The starting design was an 87-residue helical minibinder directed at precorrin-2 dehydrogenase, or possibly one domain of it. All structures and binding outcomes described here were computed, and none was measured.

Target sequence: MDIYRELMANFYPVFLNLTGRRCVIIGGGQIAEGKISKLLESGAKIIVISPDTTQGIRGFAERGDIEFQRRRYEAGDLDGAFLVIAATNDRVVNQEIFEEAEKRGVLLNAVDDVPRCSFIAPSIVERGPVTIAISTGGASPALARKLRETLSDSNDLDWTEATNLLSKARQVIKDKQVAVDPQRWQCCMTSELLSLAKSGREDEAVELLLNGLLGKDSNGKCSNIAECVDGGCQIRNQTRQAPVESKDSPRTEDRITQAAGD

Starting design: GNDEEEAERQRLIREIRALLKEFKRENGGSRLPMYKLFEFLRELAKEFDVENVYHLDDLTAEDLREHLRKLREFMAEVREEKARAAQ

Computed backbone of the complex, before any changes:
Amino acid sequence: MDIYRELMANFYPVFLNLTGRRCVIIGGGQIAEGKISKLLESGAKIIVISPDTTQGIRGFAERGDIEFQRRRYEAGDLDGAFLVIAATNDRVVNQEIFEEAEKRGVLLNAVDDVPRCSFIAPSIVERGPVTIAISTGGASPALARKLRETLSDSNDLDWTEATNLLSKARQVIKDKQVAVDPQRWQCCMTSELLSLAKSGREDEAVELLLNGLLGKDSNGKCSNIAECVDGGCQIRNQTRQAPVESKDSPRTEDRITQAAGD
Amino acid sequence: GNDEEEAERQRLIREIRALLKEFKRENGGSRLPMYKLFEFLRELAKEFDVENVYHLDDLTAEDLREHLRKLREFMAEVREEKARAAQ
Repeated sequence: MDIYRELMANFYPVFLNLTGRRCVIIGGGQIAEGKISKLLESGAKIIVISPDTTQGIRGFAERGDIEFQRRRYEAGDLDGAFLVIAATNDRVVNQEIFEEAEKRGVLLNAVDDVPRCSFIAPSIVERGPVTIAISTGGASPALARKLRETLSDSNDLDWTEATNLLSKARQVIKDKQVAVDPQRWQCCMTSELLSLAKSGREDEAVELLLNGLLGKDSNGKCSNIAECVDGGCQIRNQTRQAPVESKDSPRTEDRITQAAGD
Repeated sequence: GNDEEEAERQRLIREIRALLKEFKRENGGSRLPMYKLFEFLRELAKEFDVENVYHLDDLTAEDLREHLRKLREFMAEVREEKARAAQ
């Protein structure tokens, strides 16, 4: 087996908040243009430095979406940057960018040069509010693509249609100051609930969900574990009051009870 | 023969892997020396005319001996640079 993977860093996966962050792009070609659209969606303050640009990049600059500096990269250009994308094919410039980024502690993506990168772009699946990022650490682009395509077509992502009803139920639980076991959330996310969500019957779905979450257990826990096996919740159509509050417990908003819904 | 040459290849491979892991242990907290290592290996791939210098089983015994010799020189140079910077 080759040694490449043993030499490469282990990447730590994150979702970055780039709102208002200075992001510098060195290069003005089609690759640079493709990076700008994604950065704009994230709210970044984008600066492009290049002697020439595509028509699309000129359009971004004319609308005020980006700052464009028509010139070559110079040492010092990464000052104040949160991240930089090196989208040029000039080896000397790419090395200079890499050295400045390392000196300043700036996150660098060097297009097509993973050893220079301190961050990489994963394969992305997006549906509704859900984002799934896929990386094989460079081991197999073909596998990363296969998984992206498979997950994009997955019926399991139909659950994103339940976002509003899950959010509503969470707010009701929070207002009642009831602690609900994360496993109980999972047991109550049934195919019946999903069917109501997909049919647009949100009020019925919220009522069904709350009846399950607030069942017979005064602490909001599943009262019969055998009924919760294999994703089926046998606690259905049962009304439960669960007005349980413990001074020892962290406040509900401080616990990750809703982590089971993520 | 063939058995002796293959035994030498495997010994060289093990030694190269050990040195590369040692380099990462000593330098893996800094990206500049690690990037220098990747450039060193890229130049060896050109010299050996191979597509994947990281797959050591694809290298001849002659190339592996040269790999090891150059790798030791490279590591010594990096260690010397670090010693000067610390003074």

The binder's first helix and the loop after its second lay against the target's N-terminal stretch, Met1 to Met8. The second helix spanned from there to target Arg91, Phe98, Glu102 and Pro115 to Ser118. Each later design was built on and compared with the best so far, called the parent sequence.

## Design 1

Serine in place of Gly1, alanine in place of Tyr35 and glutamate in place of Arg42 gave a better predicted binder, which became the parent sequence. Ala35 still touched target Phe98 and Arg116, but lacked the tyrosine's hydrogen bond to Arg116 and its packing against Gln95 and Pro115. Glu42, like Ser1, made no stable contact, but it removed a positive charge near target Arg91. That may have helped, though no swap was tested alone.

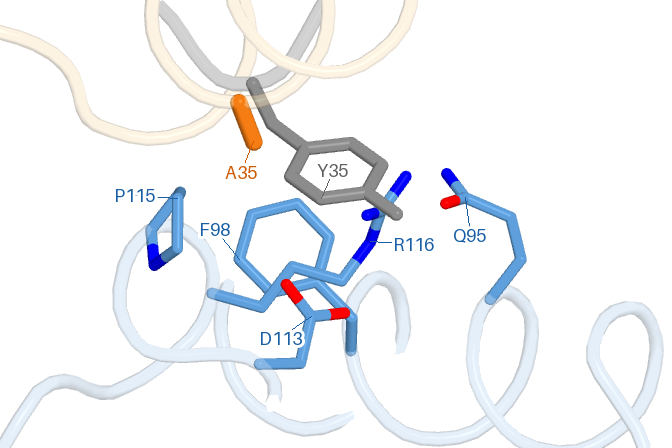
Alanine in place of Tyr35 near target Phe98, Pro115 and Arg116, with the old side chain gray, the new one orange and target residues blue. Each close-up shows one of several predicted models, with close polar atoms joined by dashes; a bond that most other predictions lack is treated as absent in the text.

## Design 2

Aspartate in place of Glu39 was predicted to be advantageous and was carried forward. Both acids formed a salt bridge with target Arg116, while binder Glu43 lost its bridge to target Arg91. The contacts did not explain the gain.

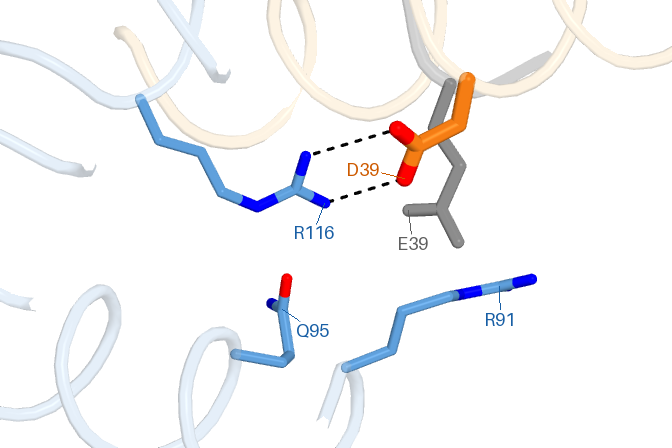
Aspartate in place of Glu39, with target Arg91, Gln95 and Arg116.

## Design 3

Alanine in place of Lys21, glutamine in place of Gly28, serine in place of Tyr54 and phenylalanine in place of His67 were together superior by the score, and all were kept. Ser54 retained the backbone hydrogen bond to target Ile3 and the contact with Tyr4, but stopped packing against Ile3, which Phe67 now grazed. Ala21 and Gln28 had no lasting contacts. Binder Leu20 and Met34 reached target Leu7, and binder Asp39 added a salt bridge to target Arg91, perhaps outweighing contacts lost along target Met1 to Ile3.

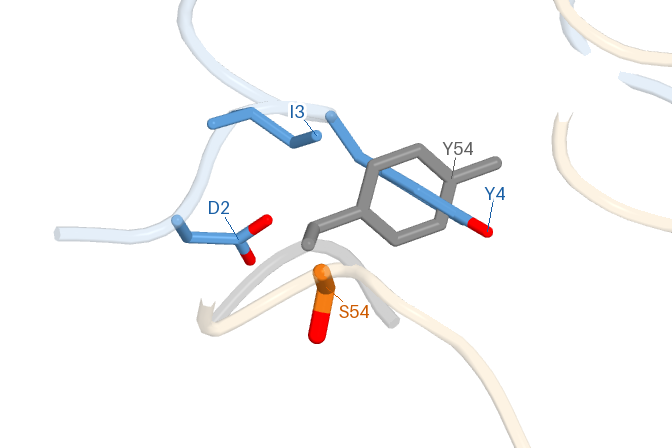
Serine in place of Tyr54, beside target Asp2, Ile3 and Tyr4.

## Design 4

Tyrosine in place of Arg17, glycine in place of Ala35, tryptophan in place of Phe38 and threonine in place of Ser54 made a far poorer predicted binder. Tyr17 gained contacts along the target's N-terminus but gave up the salt bridge with Glu6. Gly35 only brushed target Phe98 and Arg116, Trp38 lost Met8, and Thr54 traded packing on Tyr4 for Ile3. Any of these could have contributed.

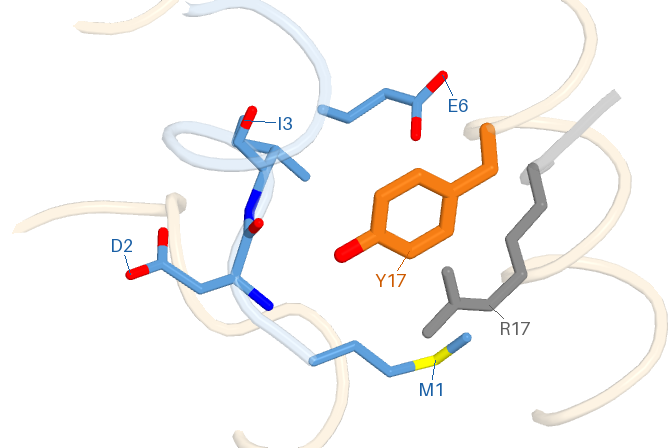
Tyrosine in place of Arg17, among target Met1, Asp2, Ile3 and Glu6.

## Design 5

Valine in place of Arg17, isoleucine in place of Ala35, alanine in place of Leu41 and arginine in place of Glu42 were predicted to be severely damaging. No reliable complex emerged. In the parent sequence, Arg17 and Glu42 paired with target Glu6 and Arg91, Ala35 lay against Phe98 and Arg116, and Leu41 against Tyr4. Removing those charge pairs and restoring a positive charge near Arg91 was one plausible cause.

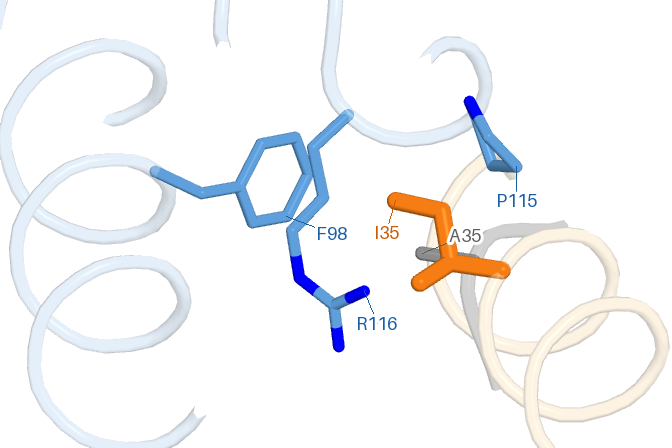
Isoleucine in place of Ala35, with target Phe98, Pro115 and Arg116.

## Design 6

With tyrosine in place of Arg17, phenylalanine in place of Met34 and lysine in place of His55, the design was inferior by the score. Tyr17 kept the backbone hydrogen bond to target Met1 and reached Ile3, but again could not supply the salt bridge to Glu6. Phe34 loosened the contact with target Leu7, and Lys55 left Asp2 to skim Met1.

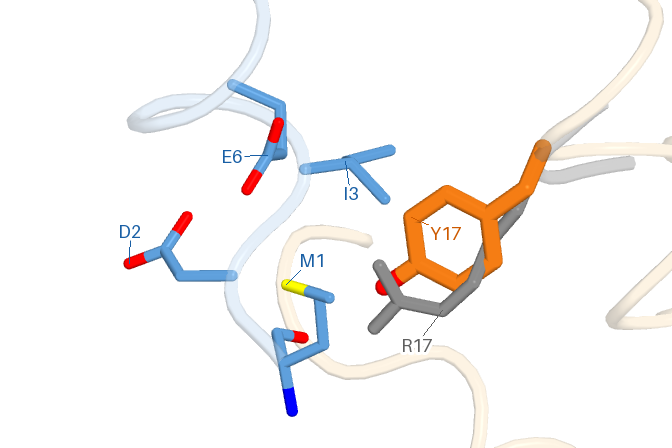
Tyrosine in place of Arg17, near target Met1, Ile3 and Glu6.

## Design 7

Serine in place of Asp39 yielded a poorer predicted binder. The aspartate had formed salt bridges with target Arg91 and Arg116, whereas serine only hydrogen-bonded to Arg116. This lone swap suggested that the arginines favored a negative charge over a neutral hydroxyl.

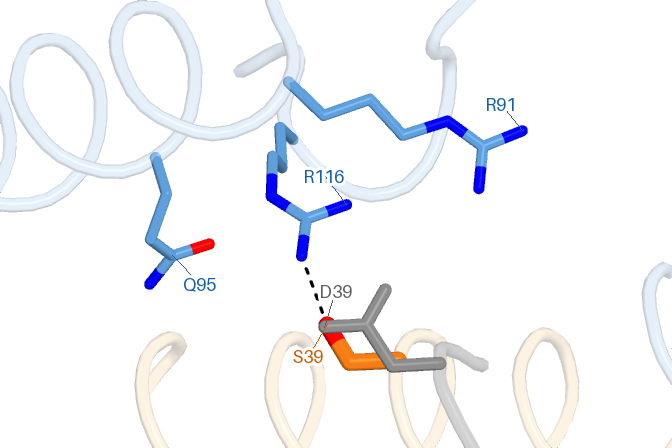
Serine in place of Asp39, with target Arg91 and Arg116.

## Design 8

Phenylalanine in place of Leu37, methionine in place of Phe38, glutamine in place of Glu42 and methionine in place of Ser54 proved far inferior by the score. Phe37 stayed on target Leu7, but Met38 lost Leu7 and Met8, Gln42 lost the salt bridge to Arg91, and Met54 lost the backbone hydrogen bond to Ile3. Binder Arg17 also parted from target Glu6, so the damage may have been spread widely.

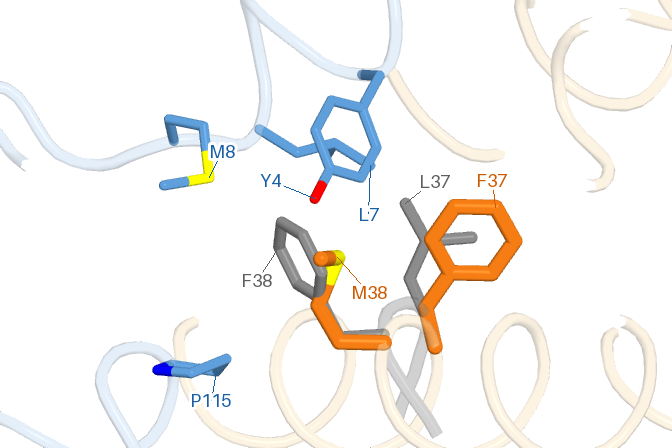
Methionine in place of Phe38 and phenylalanine in place of Leu37, by target Tyr4, Leu7, Met8 and Pro115.

## Design 9

Arginine in place of Ala35 was predicted to be highly damaging. Alanine had fitted against target Phe98 and Arg116, while the variant could not be placed with confidence. A long, positive side chain probably crowded this spot or repelled Arg116.

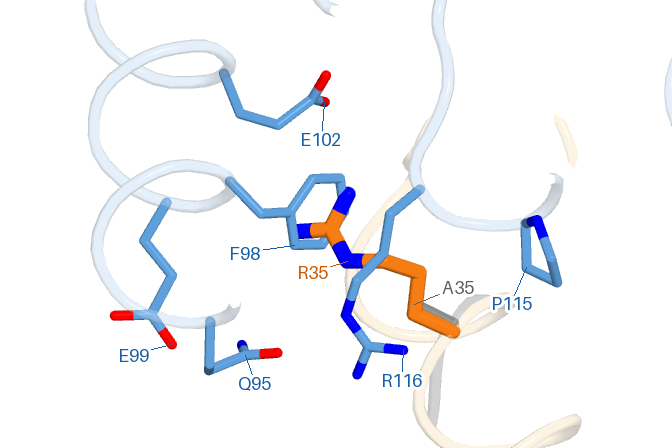
Arginine in place of Ala35, laid onto the parent sequence's pose, near target Phe98, Glu102 and Arg116.

## Design 10

A much poorer predicted binder came from leucine in place of Phe38, proline in place of Leu41, arginine in place of His55 and alanine in place of Leu56. Its position on the target was uncertain. Phe38 had covered target Tyr4, Leu7, Met8 and Pro115, with Leu41, His55 and Leu56 touching Tyr4, Asp2 and Ile3 respectively. Smaller side chains may have thinned this packing, and proline may have disrupted the second helix.

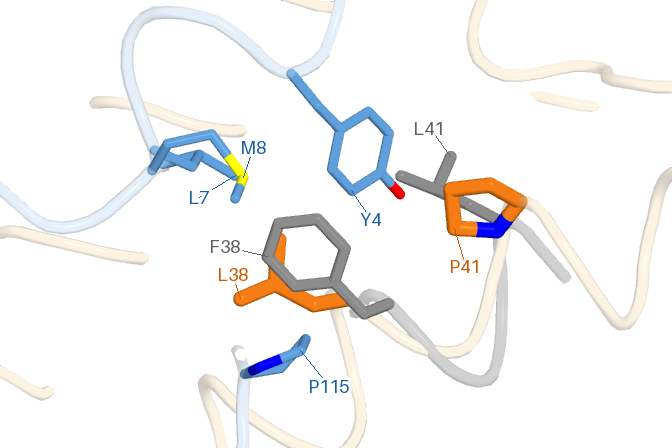
Leucine in place of Phe38 and proline in place of Leu41, with target Tyr4, Leu7, Met8 and Pro115.

## Design 11

Asparagine in place of His55 was predicted to be tolerated, scoring about level with the parent sequence, and was not adopted. The histidine's contact with target Asp2 disappeared, so it seemed to contribute little.

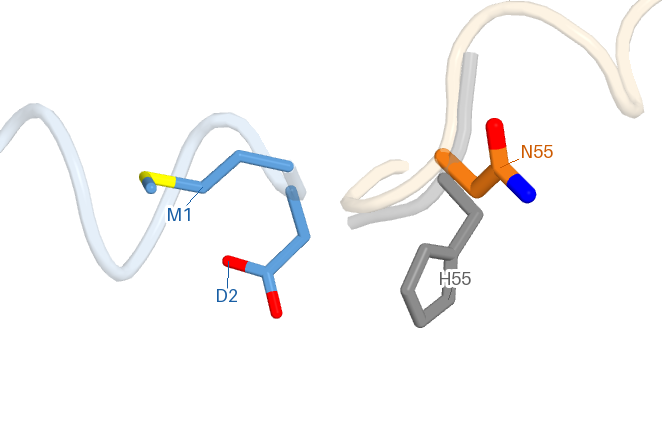
Asparagine in place of His55, near target Met1 and Asp2.

## Design 12

Lysine in place of Arg31, tyrosine in place of Phe38, methionine in place of Val53 and tyrosine in place of Asp57 were markedly inferior by the score. Lys31 preserved the packing and the salt bridge with target Glu102. Tyr38 exchanged packing on target Met8 for backbone hydrogen bonds, Met53 reached Ile3, and Tyr57 met Ile3 and Glu6. These additions apparently did not offset losses elsewhere, where binder Leu20, Leu41 and Glu42 let go of target Leu7, Tyr4 and Arg91.

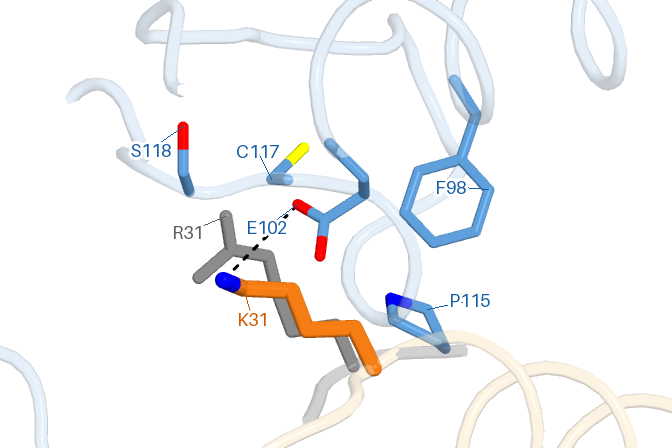
Lysine in place of Arg31, with target Phe98, Glu102 and Ser118.

## Design 13

Arginine in place of Pro33, valine in place of Leu37 and serine in place of Asn52 were predicted to be advantageous, giving a new parent sequence. Position 33 made no steady contact either way, Val37 stayed on target Leu7, and Ser52 eased off Tyr4. Binder Leu41 and Phe67 now packed against target Ile3, while binder Met34 left target Leu7. Better burial of Ile3 or a helix steadied by losing its proline might account for the gain.

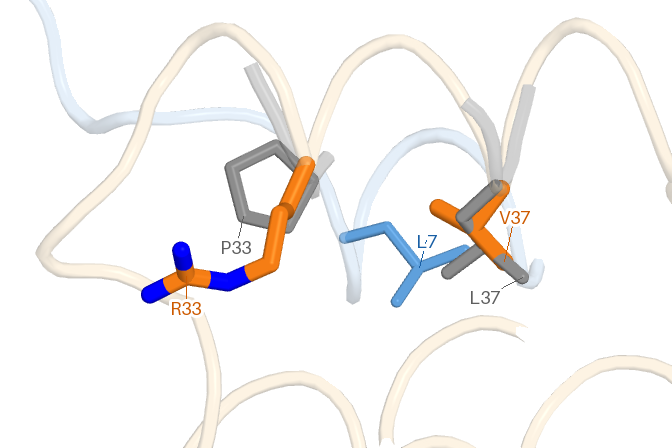
Valine in place of Leu37 and arginine in place of Pro33, with target Leu7.

## Design 14

Tyrosine in place of Phe38, alanine in place of Asp39 and lysine in place of Glu42 produced a far poorer predicted binder. No dependable binding mode was found. The swaps removed the acids paired with target Arg91 and Arg116, put a positive charge in that area, and added a hydroxyl to the ring at a largely nonpolar patch. Each could have hurt.

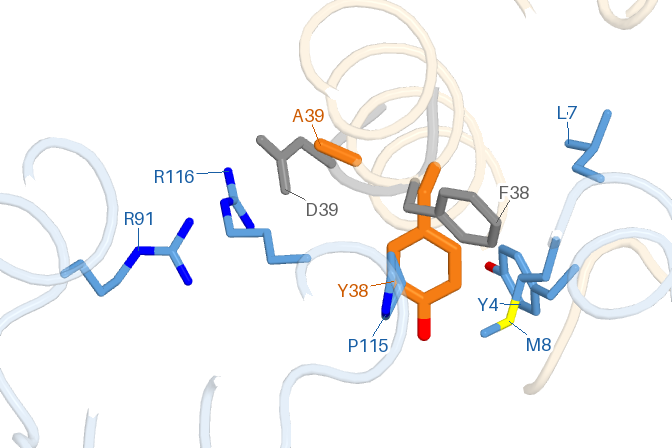
Tyrosine in place of Phe38 and alanine in place of Asp39, with target Tyr4, Leu7, Arg91 and Arg116.

## Design 15

Asparagine in place of His55, glutamate in place of Asp57 and alanine in place of Glu62 left the score essentially unchanged, and the parent sequence stood. His55's contact with target Asp2 and Asp57's light touch on Met1 vanished, while position 62 had no stable partner before or after. These positions appeared peripheral.

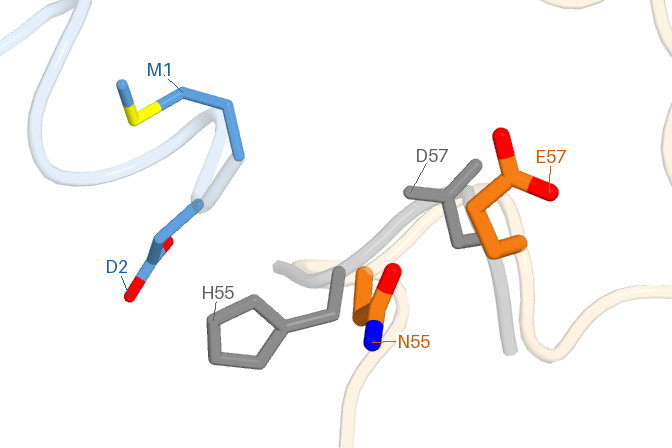
Asparagine in place of His55 and glutamate in place of Asp57, near target Met1 and Asp2.

## Design 16

Alanine in place of Lys24, histidine in place of Arg31 and valine in place of Ser52 were predicted to be strongly damaging. Ala24 lost the lysine's hydrogen bonds to the backbone of target Glu6 and Met8. His31 reduced the salt bridge with target Glu102 to a hydrogen bond and bonded to the backbone of Pro115 instead of Arg116 and Cys117. Val52 lost a faint contact with target Tyr4. Packing on target Ile3 and Leu7 also thinned, suggesting that the long basic side chains had helped seat the binder.

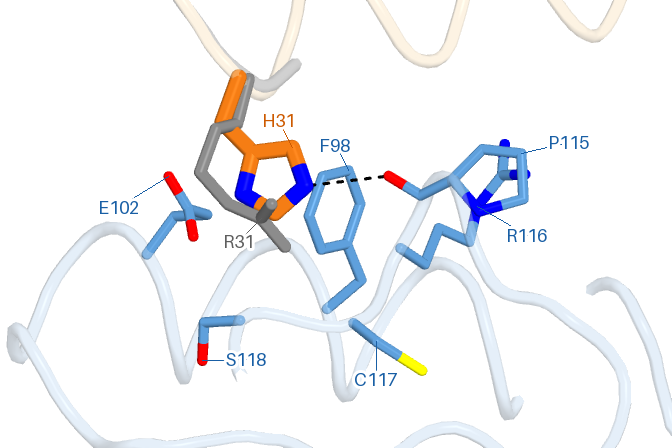
Histidine in place of Arg31, with target Phe98, Glu102 and Pro115 to Ser118.

## Design 17

With lysine in place of Leu32, tyrosine in place of Ala35, aspartate in place of Phe38 and serine in place of Glu42, the design was far inferior by the score. It had no trustworthy modelled placement. Charges replaced Leu32, which had rested on target Phe98, Glu99 and Glu102, and Phe38 at the nonpolar patch, probably at a cost. Position 35 regained its bulk, and Glu42's partner, target Arg91, was left facing no acid at that position.

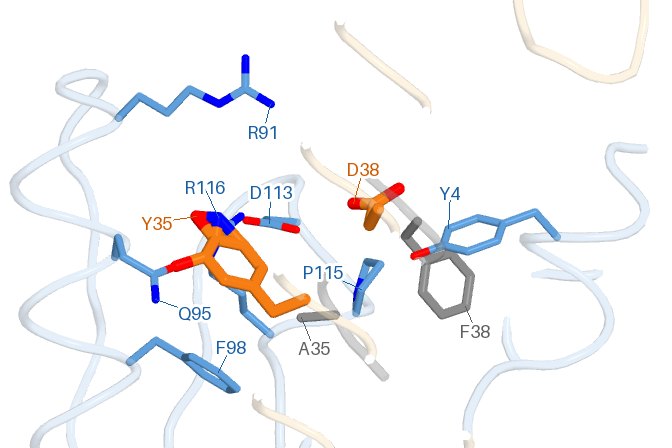
Tyrosine in place of Ala35 and aspartate in place of Phe38, with target Tyr4, Phe98, Pro115 and Arg116.

## What the predictions favored

Design 13 was the best overall, a far better predicted binder than the start, with a confidently modelled interface.

Final sequence: SNDEEEAERQRLIREIRALLAEFKRENQGSRLRMAKVFDFLEELAKEFDVESVSHLDDLTAEDLREFLRKLREFMAEVREEKARAAQ

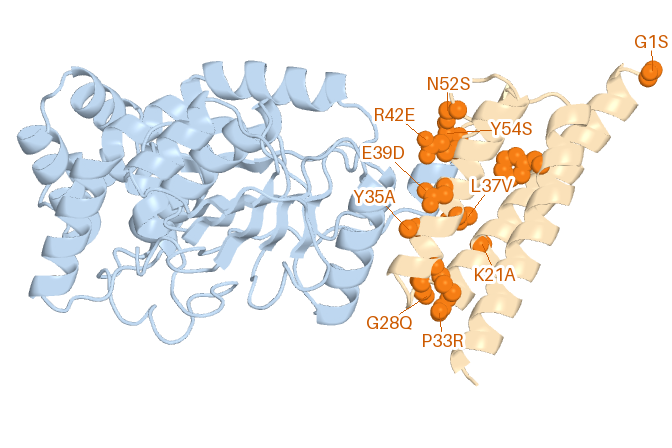
The final complex, with the target pale blue, the binder pale orange and side chains that differ from the start as orange spheres.

The predictions favored nonpolar cover for the target's Ile3, Tyr4 and Leu7, supplied by binder Leu20, Val37, Phe38, Leu41, Leu56 and Phe67. Every design that replaced Phe38 scored far worse, though always alongside other swaps. Binder Leu32 and a small Ala35 suited target Phe98, and binder Ser54 held a backbone hydrogen bond to target Ile3.

Around this packing, the predictions favored complementary charge. Binder Asp39 and Glu42 met target Arg91 and Arg116, with aspartate preferred at position 39 over both glutamate and serine. Binder Arg17 and Arg31 paired with target Glu6 and Glu102, and binder Lys24 bonded to the target backbone, although none of these was changed alone. Binder His55 was dispensable. The clearest things to avoid were arginine at position 35 and loss of the charge at 39, while grouped swaps also argued against a positive charge at 42 and proline at 41.